Designing a nanobody against a Corynebacterium hindlerae AraC family regulator

Target, an AraC family transcriptional regulator from Corynebacterium hindlerae: MYLTDPHPDDFSVFDVAPVATVVVRRRAVSGAQVPQLYDAALARISAATKFGDVIAHGPPFSLFRSLGDTMDVDIGVPGVLTAVDPNLLVSELPGGPLARLSYRGPQEQLPLAWAEFSARIAGQGLATIGPTWESYVDHPHRTDLYSVVA

Starting nanobody, numbered sequentially along its chain: QVQLQESGGGLVQAGGSLRLSCAASGHGSSFYLEGWFRQAPGKEREFVGAILSKTSAASYADSVKDRFTISRDNAKNTVYLEMNNLKPEDTAVYYCAATRGPSMPPDFSGFWDYWGQGTQVTVSS

Folding the sequences together gives this model.
């Protein structure tokens, strides 16, 4: 599974199938709200995993969809939901051509890593055409950035 | 509350230079990330570059790399965009933006808490 690649290239573009996920979804979120939402969502998923209602298959992630002045956020894990839970949604990370940048620098510089990632995508003659996400492979030492590209 | 005001826009010939300023004022105008966007008529708003307020480390969109520089004057609470070797395709309204939020994809306008009103830059051939 590409989300658990132990030794990725620094930057790459590759084609993958969609990945099933279990998420907490929030709509119309400002950037300032994301850390608290992340903590709450992962606490919920941890509890569900402990009780066997979620089987996680990879590192946690935050997925972002821009809506002009606000964004929708999915926070969760690759995995399956084995029992109904009204606070959790079955969703997916999109497939198709993805770009990935594996970031190993200081966490406070992550926004600049995103800017460099976008620049590298454009430098390949590609455009971001869908949602983006951060995969927290080895927090705080490694965060993988993903974008759906065409 | 927090207000951002751009200045320094105008008409310039291709190959010329221009410096934009973004002065921040108001209660709570201490930011994590500051940046610049631009919007040409009929196009979507485009990310230009960003600077970490604390360290002044900066990153840029590919289209402006090596021609544009972002810097910050902490005493004046002002961010600058120095634009060199300007091209007609740089013609746009330029917006400054700022956030106190955590790291996010900067391309998404929803990640930015505060926006200026914009300043017009026109590059003639």

All structures and binding effects described here are computer predictions, which only experiments could confirm.

What happens when the starting nanobody takes A57I in CDR2 and S103R in CDR3? The pair is expected to hurt. A57 lightly touches the target's L112 and S103 grazes its P111, but with both side chains enlarged, no reliable binding arrangement emerges. Neither mutation can be blamed individually, and the starting design remains the baseline.

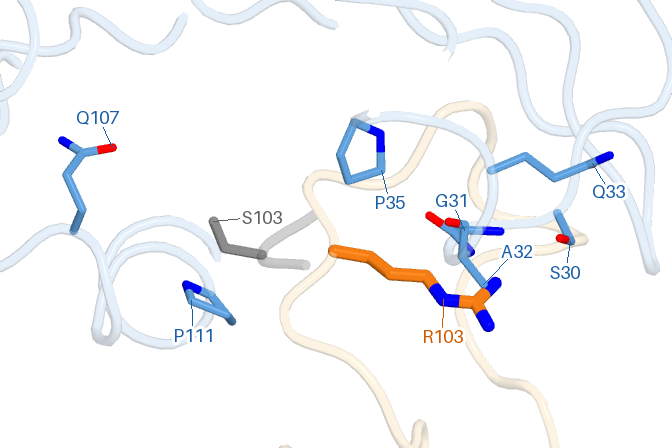
S103R overlaid on the earlier pose near target P35, Q107 and P111, with the old side chain gray, the new one orange and target residues blue. Here and below, any dashes link polar atoms that lie close in one sampled model; the text follows the consensus of the predictions, so the two can differ.

How does S109E in CDR3 affect binding? It is expected to hurt badly. The serine sits at the edge of the target's G68 and D69, while the glutamate candidate cannot be placed with confidence. Repulsion between the new negative charge and D69 is a plausible cause. The baseline stands.

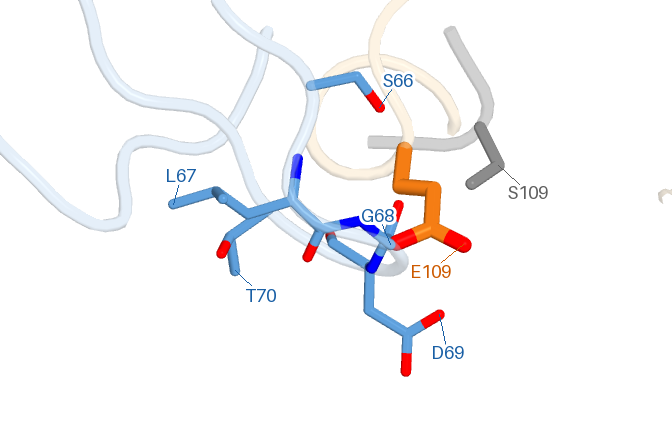
S109E overlaid on the earlier pose beside target S66, G68 and D69.

What about S30N in CDR1 together with D107I in CDR3? This combination is expected to help. Binder position 30 makes no lasting contact before or after, while position 107 trades a hydrogen bond to the target's S118 for packing against it. The binder's M104 gains contact with target F64, although F108 and F111 lose it and F111 also leaves target M71. A nonpolar residue may suit this helix face better than a charge, but the two mutations are not tested separately. Both enter the baseline.

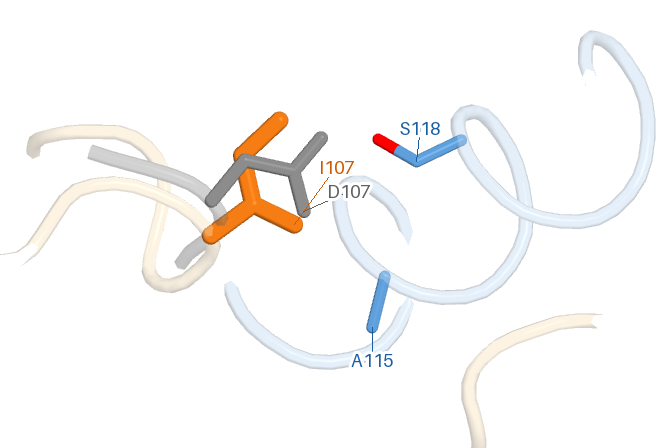
D107I beside target A115 and S118.

What does S103R do by itself on this baseline? It is expected to help. Where serine only brushes the target's G31, V34 and F64, arginine reaches out to form a hydrogen bond with Q107 and a salt bridge with E134. The binder's F111 recovers its packing on target F64 and M71, as M104 lets go of F64. The long, positive side chain appears to find polar partners beyond serine's reach. R103 is kept.

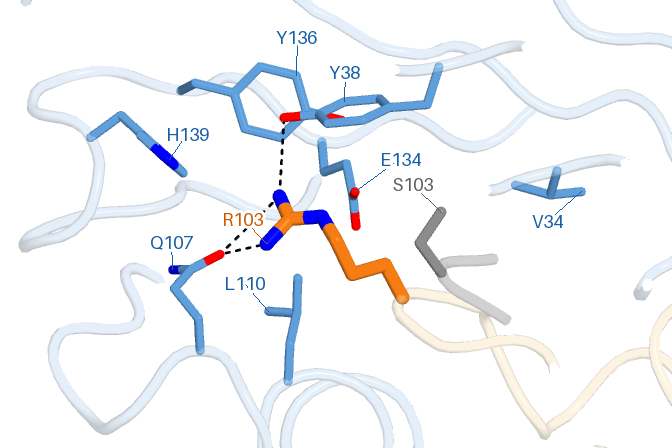
S103R among target V34, Y38, Q107 and E134.

And A57I on its own? This mutation is expected to hurt considerably. Isoleucine turns a glancing contact with the target's L112 into real packing, so the contacts do not explain the loss. The result does suggest that A57I contributed to the first candidate's setback. A57 stays.

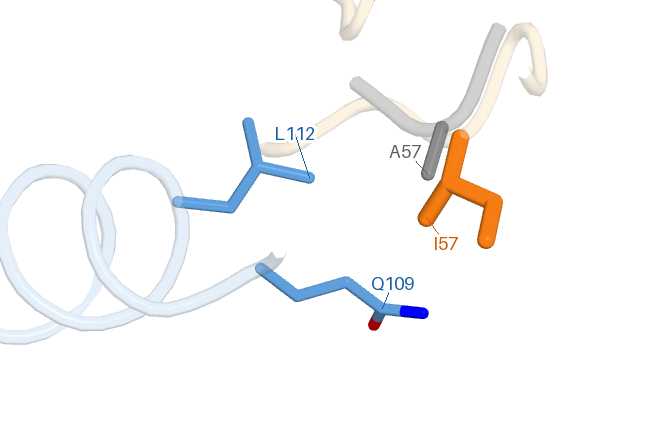
A57I next to target Q109 and L112.

How does the CDR3 loop respond to G110T? Binding is expected to suffer greatly. Glycine skims the target's G31 and its G68 to T70 loop, whereas threonine packs against G68 and D69. The binder's P106 gains target A115, but F108 loses M71 and F111 loses F64. A branched side chain here may disturb the placement of the neighboring rings, and the baseline keeps glycine.

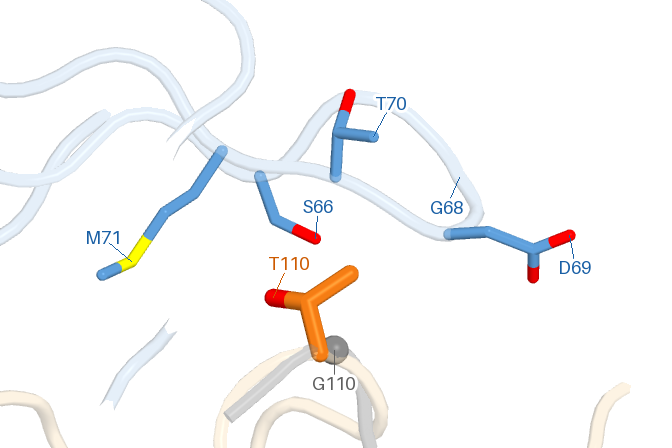
G110T beside target G68, D69, T70 and M71.

What follows from F108Q in CDR3? A large loss is expected. The phenylalanine lies against the target's S66, M71 and T132, while glutamine only grazes S66 and T132. The binder's F111 also loses target F64, though P106 picks up A115. A flexible, polar side chain probably cannot cover this surface as a broad, nonpolar ring does. F108 is retained.

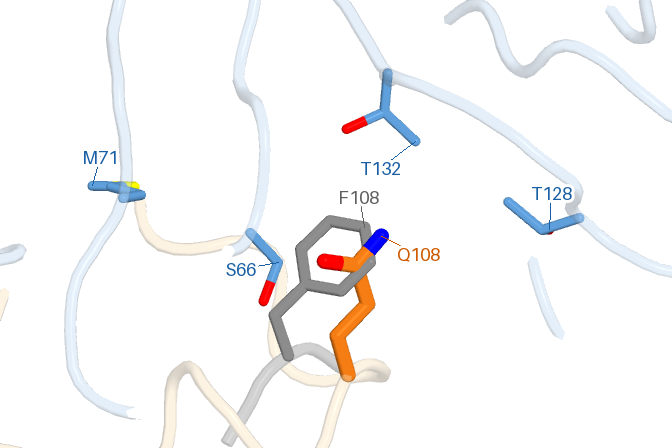
F108Q with target S66, M71 and T132.

Now take L33F in CDR1 with G101A in CDR3: how does that candidate fare? It is expected to hurt substantially. F33 adds the target's L112 to the P111 contact that leucine makes, and A101 packs on target G31, which glycine merely brushes. However, the binder's Y32 loses both its hydrogen bond to the E108 backbone and its packing on P111, and L52 loses L112. The added bulk may displace useful neighbors, though the responsibility cannot be divided. Neither mutation is adopted.

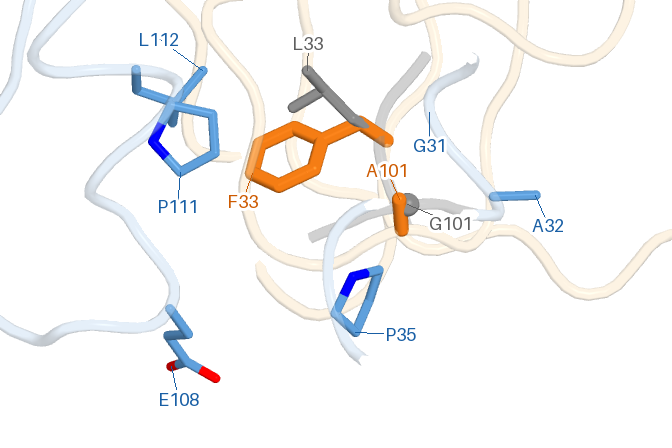
L33F and G101A near target G31, P35, P111 and L112.

What does G101L do alone? It is expected to hurt a great deal. Glycine's faint contacts with the target's G31 and P35 give way to an equally faint one with A32, so the larger side chain earns no real packing. Taken with the preceding candidate, this suggests the loop may need glycine's small size or backbone freedom. G101 remains.

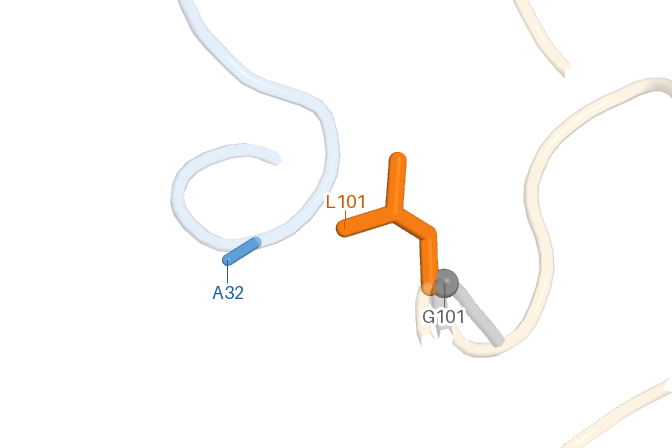
G101L near target A32, with the old binder overlaid on the new pose.

What is the effect of A50G in CDR2? The expected harm is large. Both residues make only marginal contact with the target's L112, leaving no clear explanation at the interface. The alanine's methyl group may support the nanobody's own structure, and it stays in the baseline.

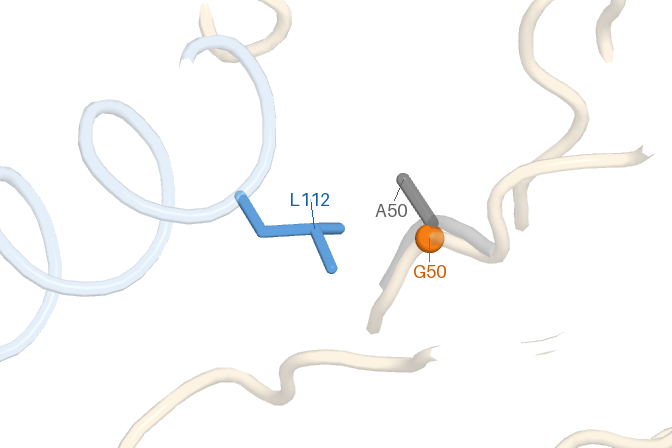
A50G near target L112.

Where does S59R in CDR2 lead? To a steep drop in expected binding. Arginine keeps serine's packing on the target's L112, adds Y103 and forms a salt bridge with E116, but the nanobody shifts. Its A57 and M104 gain contacts with target Q109 and F64, while Y32 loses the E108 hydrogen bond, D62 leaves A119 and P106 leaves P111. The salt bridge apparently does not repay that rearrangement, so S59 is kept.

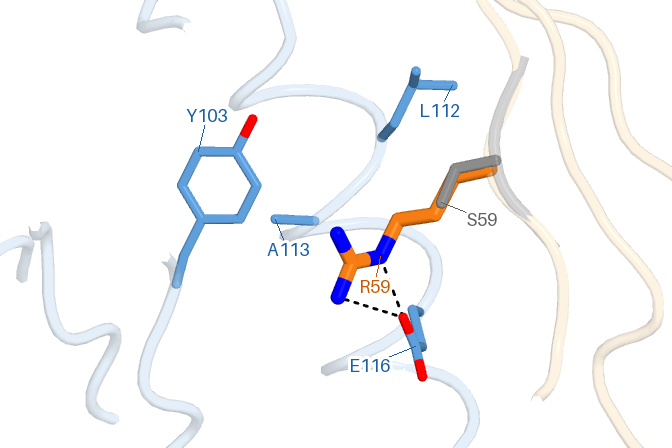
S59R with target Y103, L112 and E116, the old binder overlaid on the new pose.

How do L52W in CDR2 and F108T in CDR3 perform together? They are expected to hurt severely. In the baseline, L52 rests on the target's Q109 and L112, and F108 on its S66, M71 and T132. The candidate has no dependable pose. Losing the ring at 108 fits the F108Q result, but tryptophan could also crowd the helix. The baseline is unchanged.

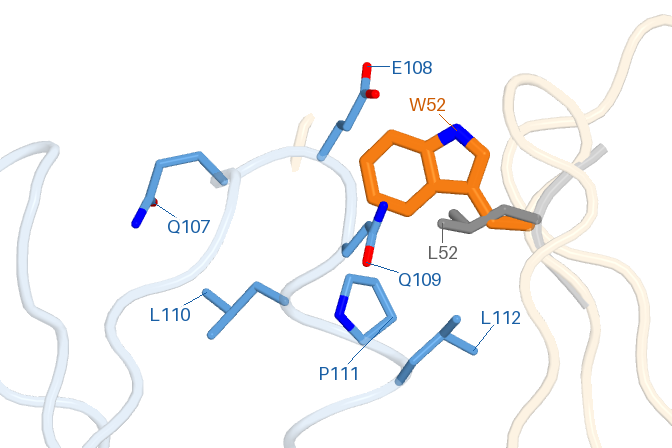
L52W overlaid on the earlier pose near target E108, Q109 and L112.

What comes of P106G in CDR3? It is expected to be very damaging. Proline packs on the target's P111, and with glycine the complex can no longer be modelled convincingly. Removing the side chain altogether may cost that packing and leave the loop too flexible. This candidate is set aside.

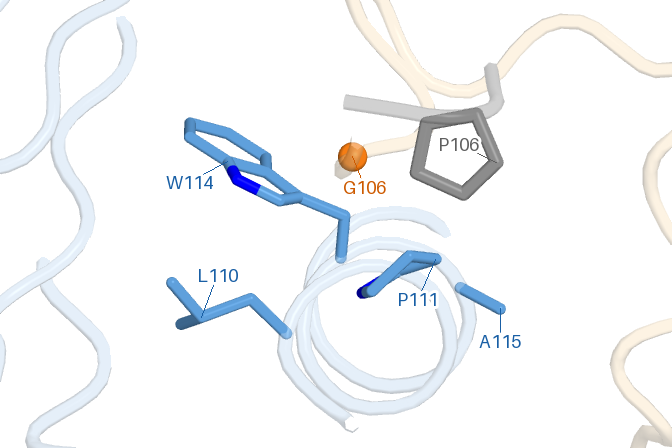
P106G beside target P111, W114 and A115.

What if CDR3 takes S109L and G110T together? Again, the mutations are expected to hurt heavily. Both positions give up their light contacts around the target's G68 as the nanobody changes position. Its A57 gains target Q109, but F111 comes away from F64 and M71. Since G110T is harmful alone, leucine's own effect is unclear, but it does not rescue the threonine. Neither is carried forward.

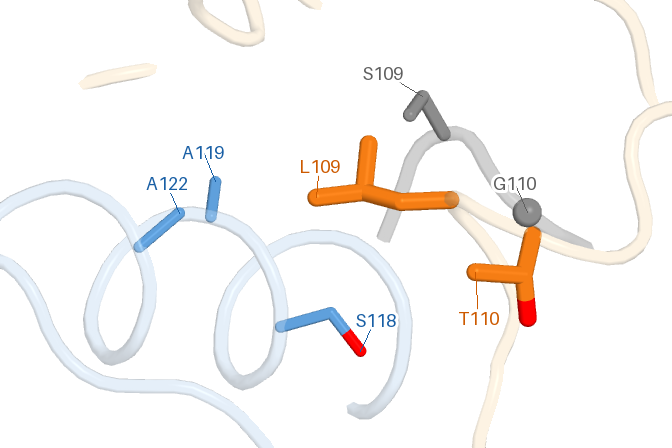
S109L and G110T with target S118, A119 and A122, the old binder overlaid on the new pose.

Does I51F in CDR2 make a difference? Yes, it is expected to hurt markedly. Neither residue has a persistent contact with the target, so any effect is presumably indirect, perhaps through altered packing beneath CDR2. I51 stays in place.

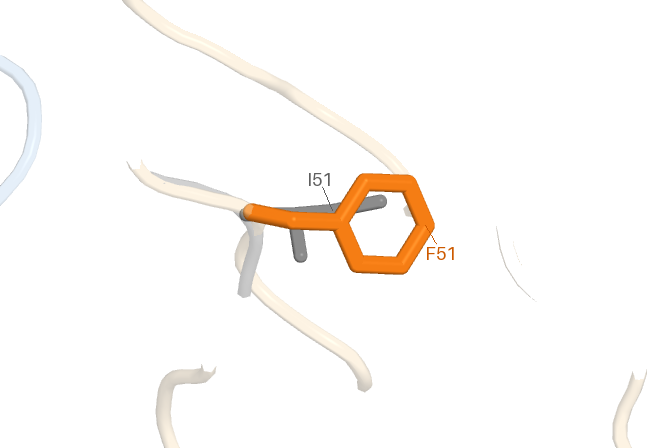
I51F, with no target residue near enough to be drawn.

How does P106A in CDR3 compare with the baseline? It is expected to help. Alanine keeps the packing on the target's P111 and adds a backbone-to-backbone hydrogen bond with it. The binder's I107 gains target W114 and A115, and Y32 moves its packing from P111 to E108. Unlike proline, alanine has a backbone NH to donate. So does glycine, which suggests that alanine's methyl group and lower flexibility also matter. A106 joins the baseline.

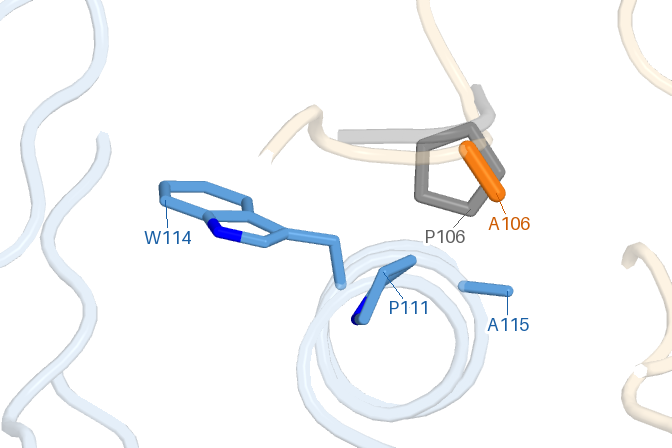
P106A against target P111, W114 and A115.

What does F111Y in CDR3 do? The added hydroxyl is expected to hurt sharply. Phenylalanine nestles among the target's V29, G31, V34, F64, M71 and V73, and its backbone hydrogen bonds to that of G31. Tyrosine manages only slight contacts with G31, M71 and P111, while the binder's D62 loses target A122 and I107 loses W114. This largely nonpolar pocket probably lacks room or a partner for the hydroxyl. F111 is retained.

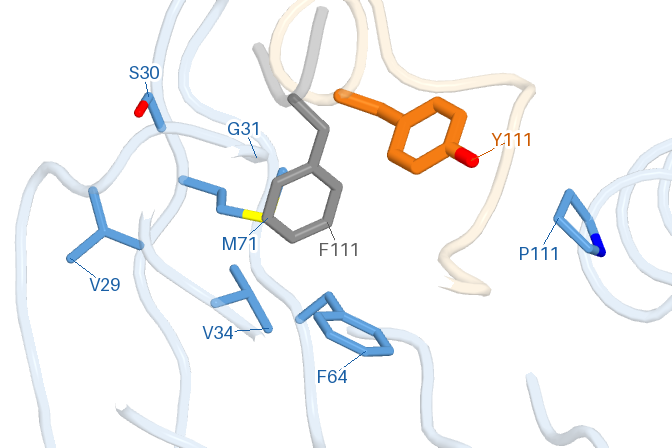
F111Y with target V29, G31, V34, F64 and M71.

The best design carries S30N, S103R, P106A and D107I, and is predicted to bind far better than the starting nanobody, with a confidently modelled interface: QVQLQESGGGLVQAGGSLRLSCAASGHGSNFYLEGWFRQAPGKEREFVGAILSKTSAASYADSVKDRFTISRDNAKNTVYLEMNNLKPEDTAVYYCAATRGPRMPAIFSGFWDYWGQGTQVTVSS

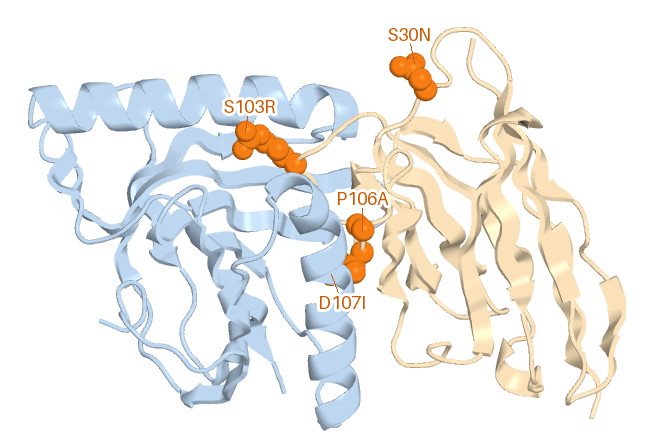
The final complex, with the target pale blue, the binder pale orange and side chains that differ from the start as orange spheres.

What, then, does this target want from a binder? The predictions favor a CDR3 anchored by two phenylalanines: F111 in the pocket lined by the target's V29, V34, F64, M71 and V73, and F108 across its F64, S66, M71 and T132. Along the target helix from P111 to S118, they favor nonpolar binder residues, with P105 on W114, A106 packing and hydrogen bonding at P111, and I107 on W114, A115 and S118, although I107 is only tested alongside N30. Arginine is favored at binder position 103. In the final model it packs on target Y38 and makes a backbone hydrogen bond to it, so its earlier salt bridge may not be the whole explanation.

Around this core, the binder's Y32 hydrogen bonds to the target's E108 backbone, L52 and S59 rest on L112, and P102 meets P35. The binder's D113 hydrogen bonds to the backbone of target G31 and A32, while framework residues F47 and D62 cover A115, A119 and A122.

The predictions favor keeping the binder's G101 and G110 and leaving A50, I51, A57 and S59 as they are. They weigh against polar replacements for either anchoring phenylalanine, glutamate at 109 beside the target's D69, and glycine at 106. An extra contact is no guarantee of better predicted binding, especially when established ones are lost along the way.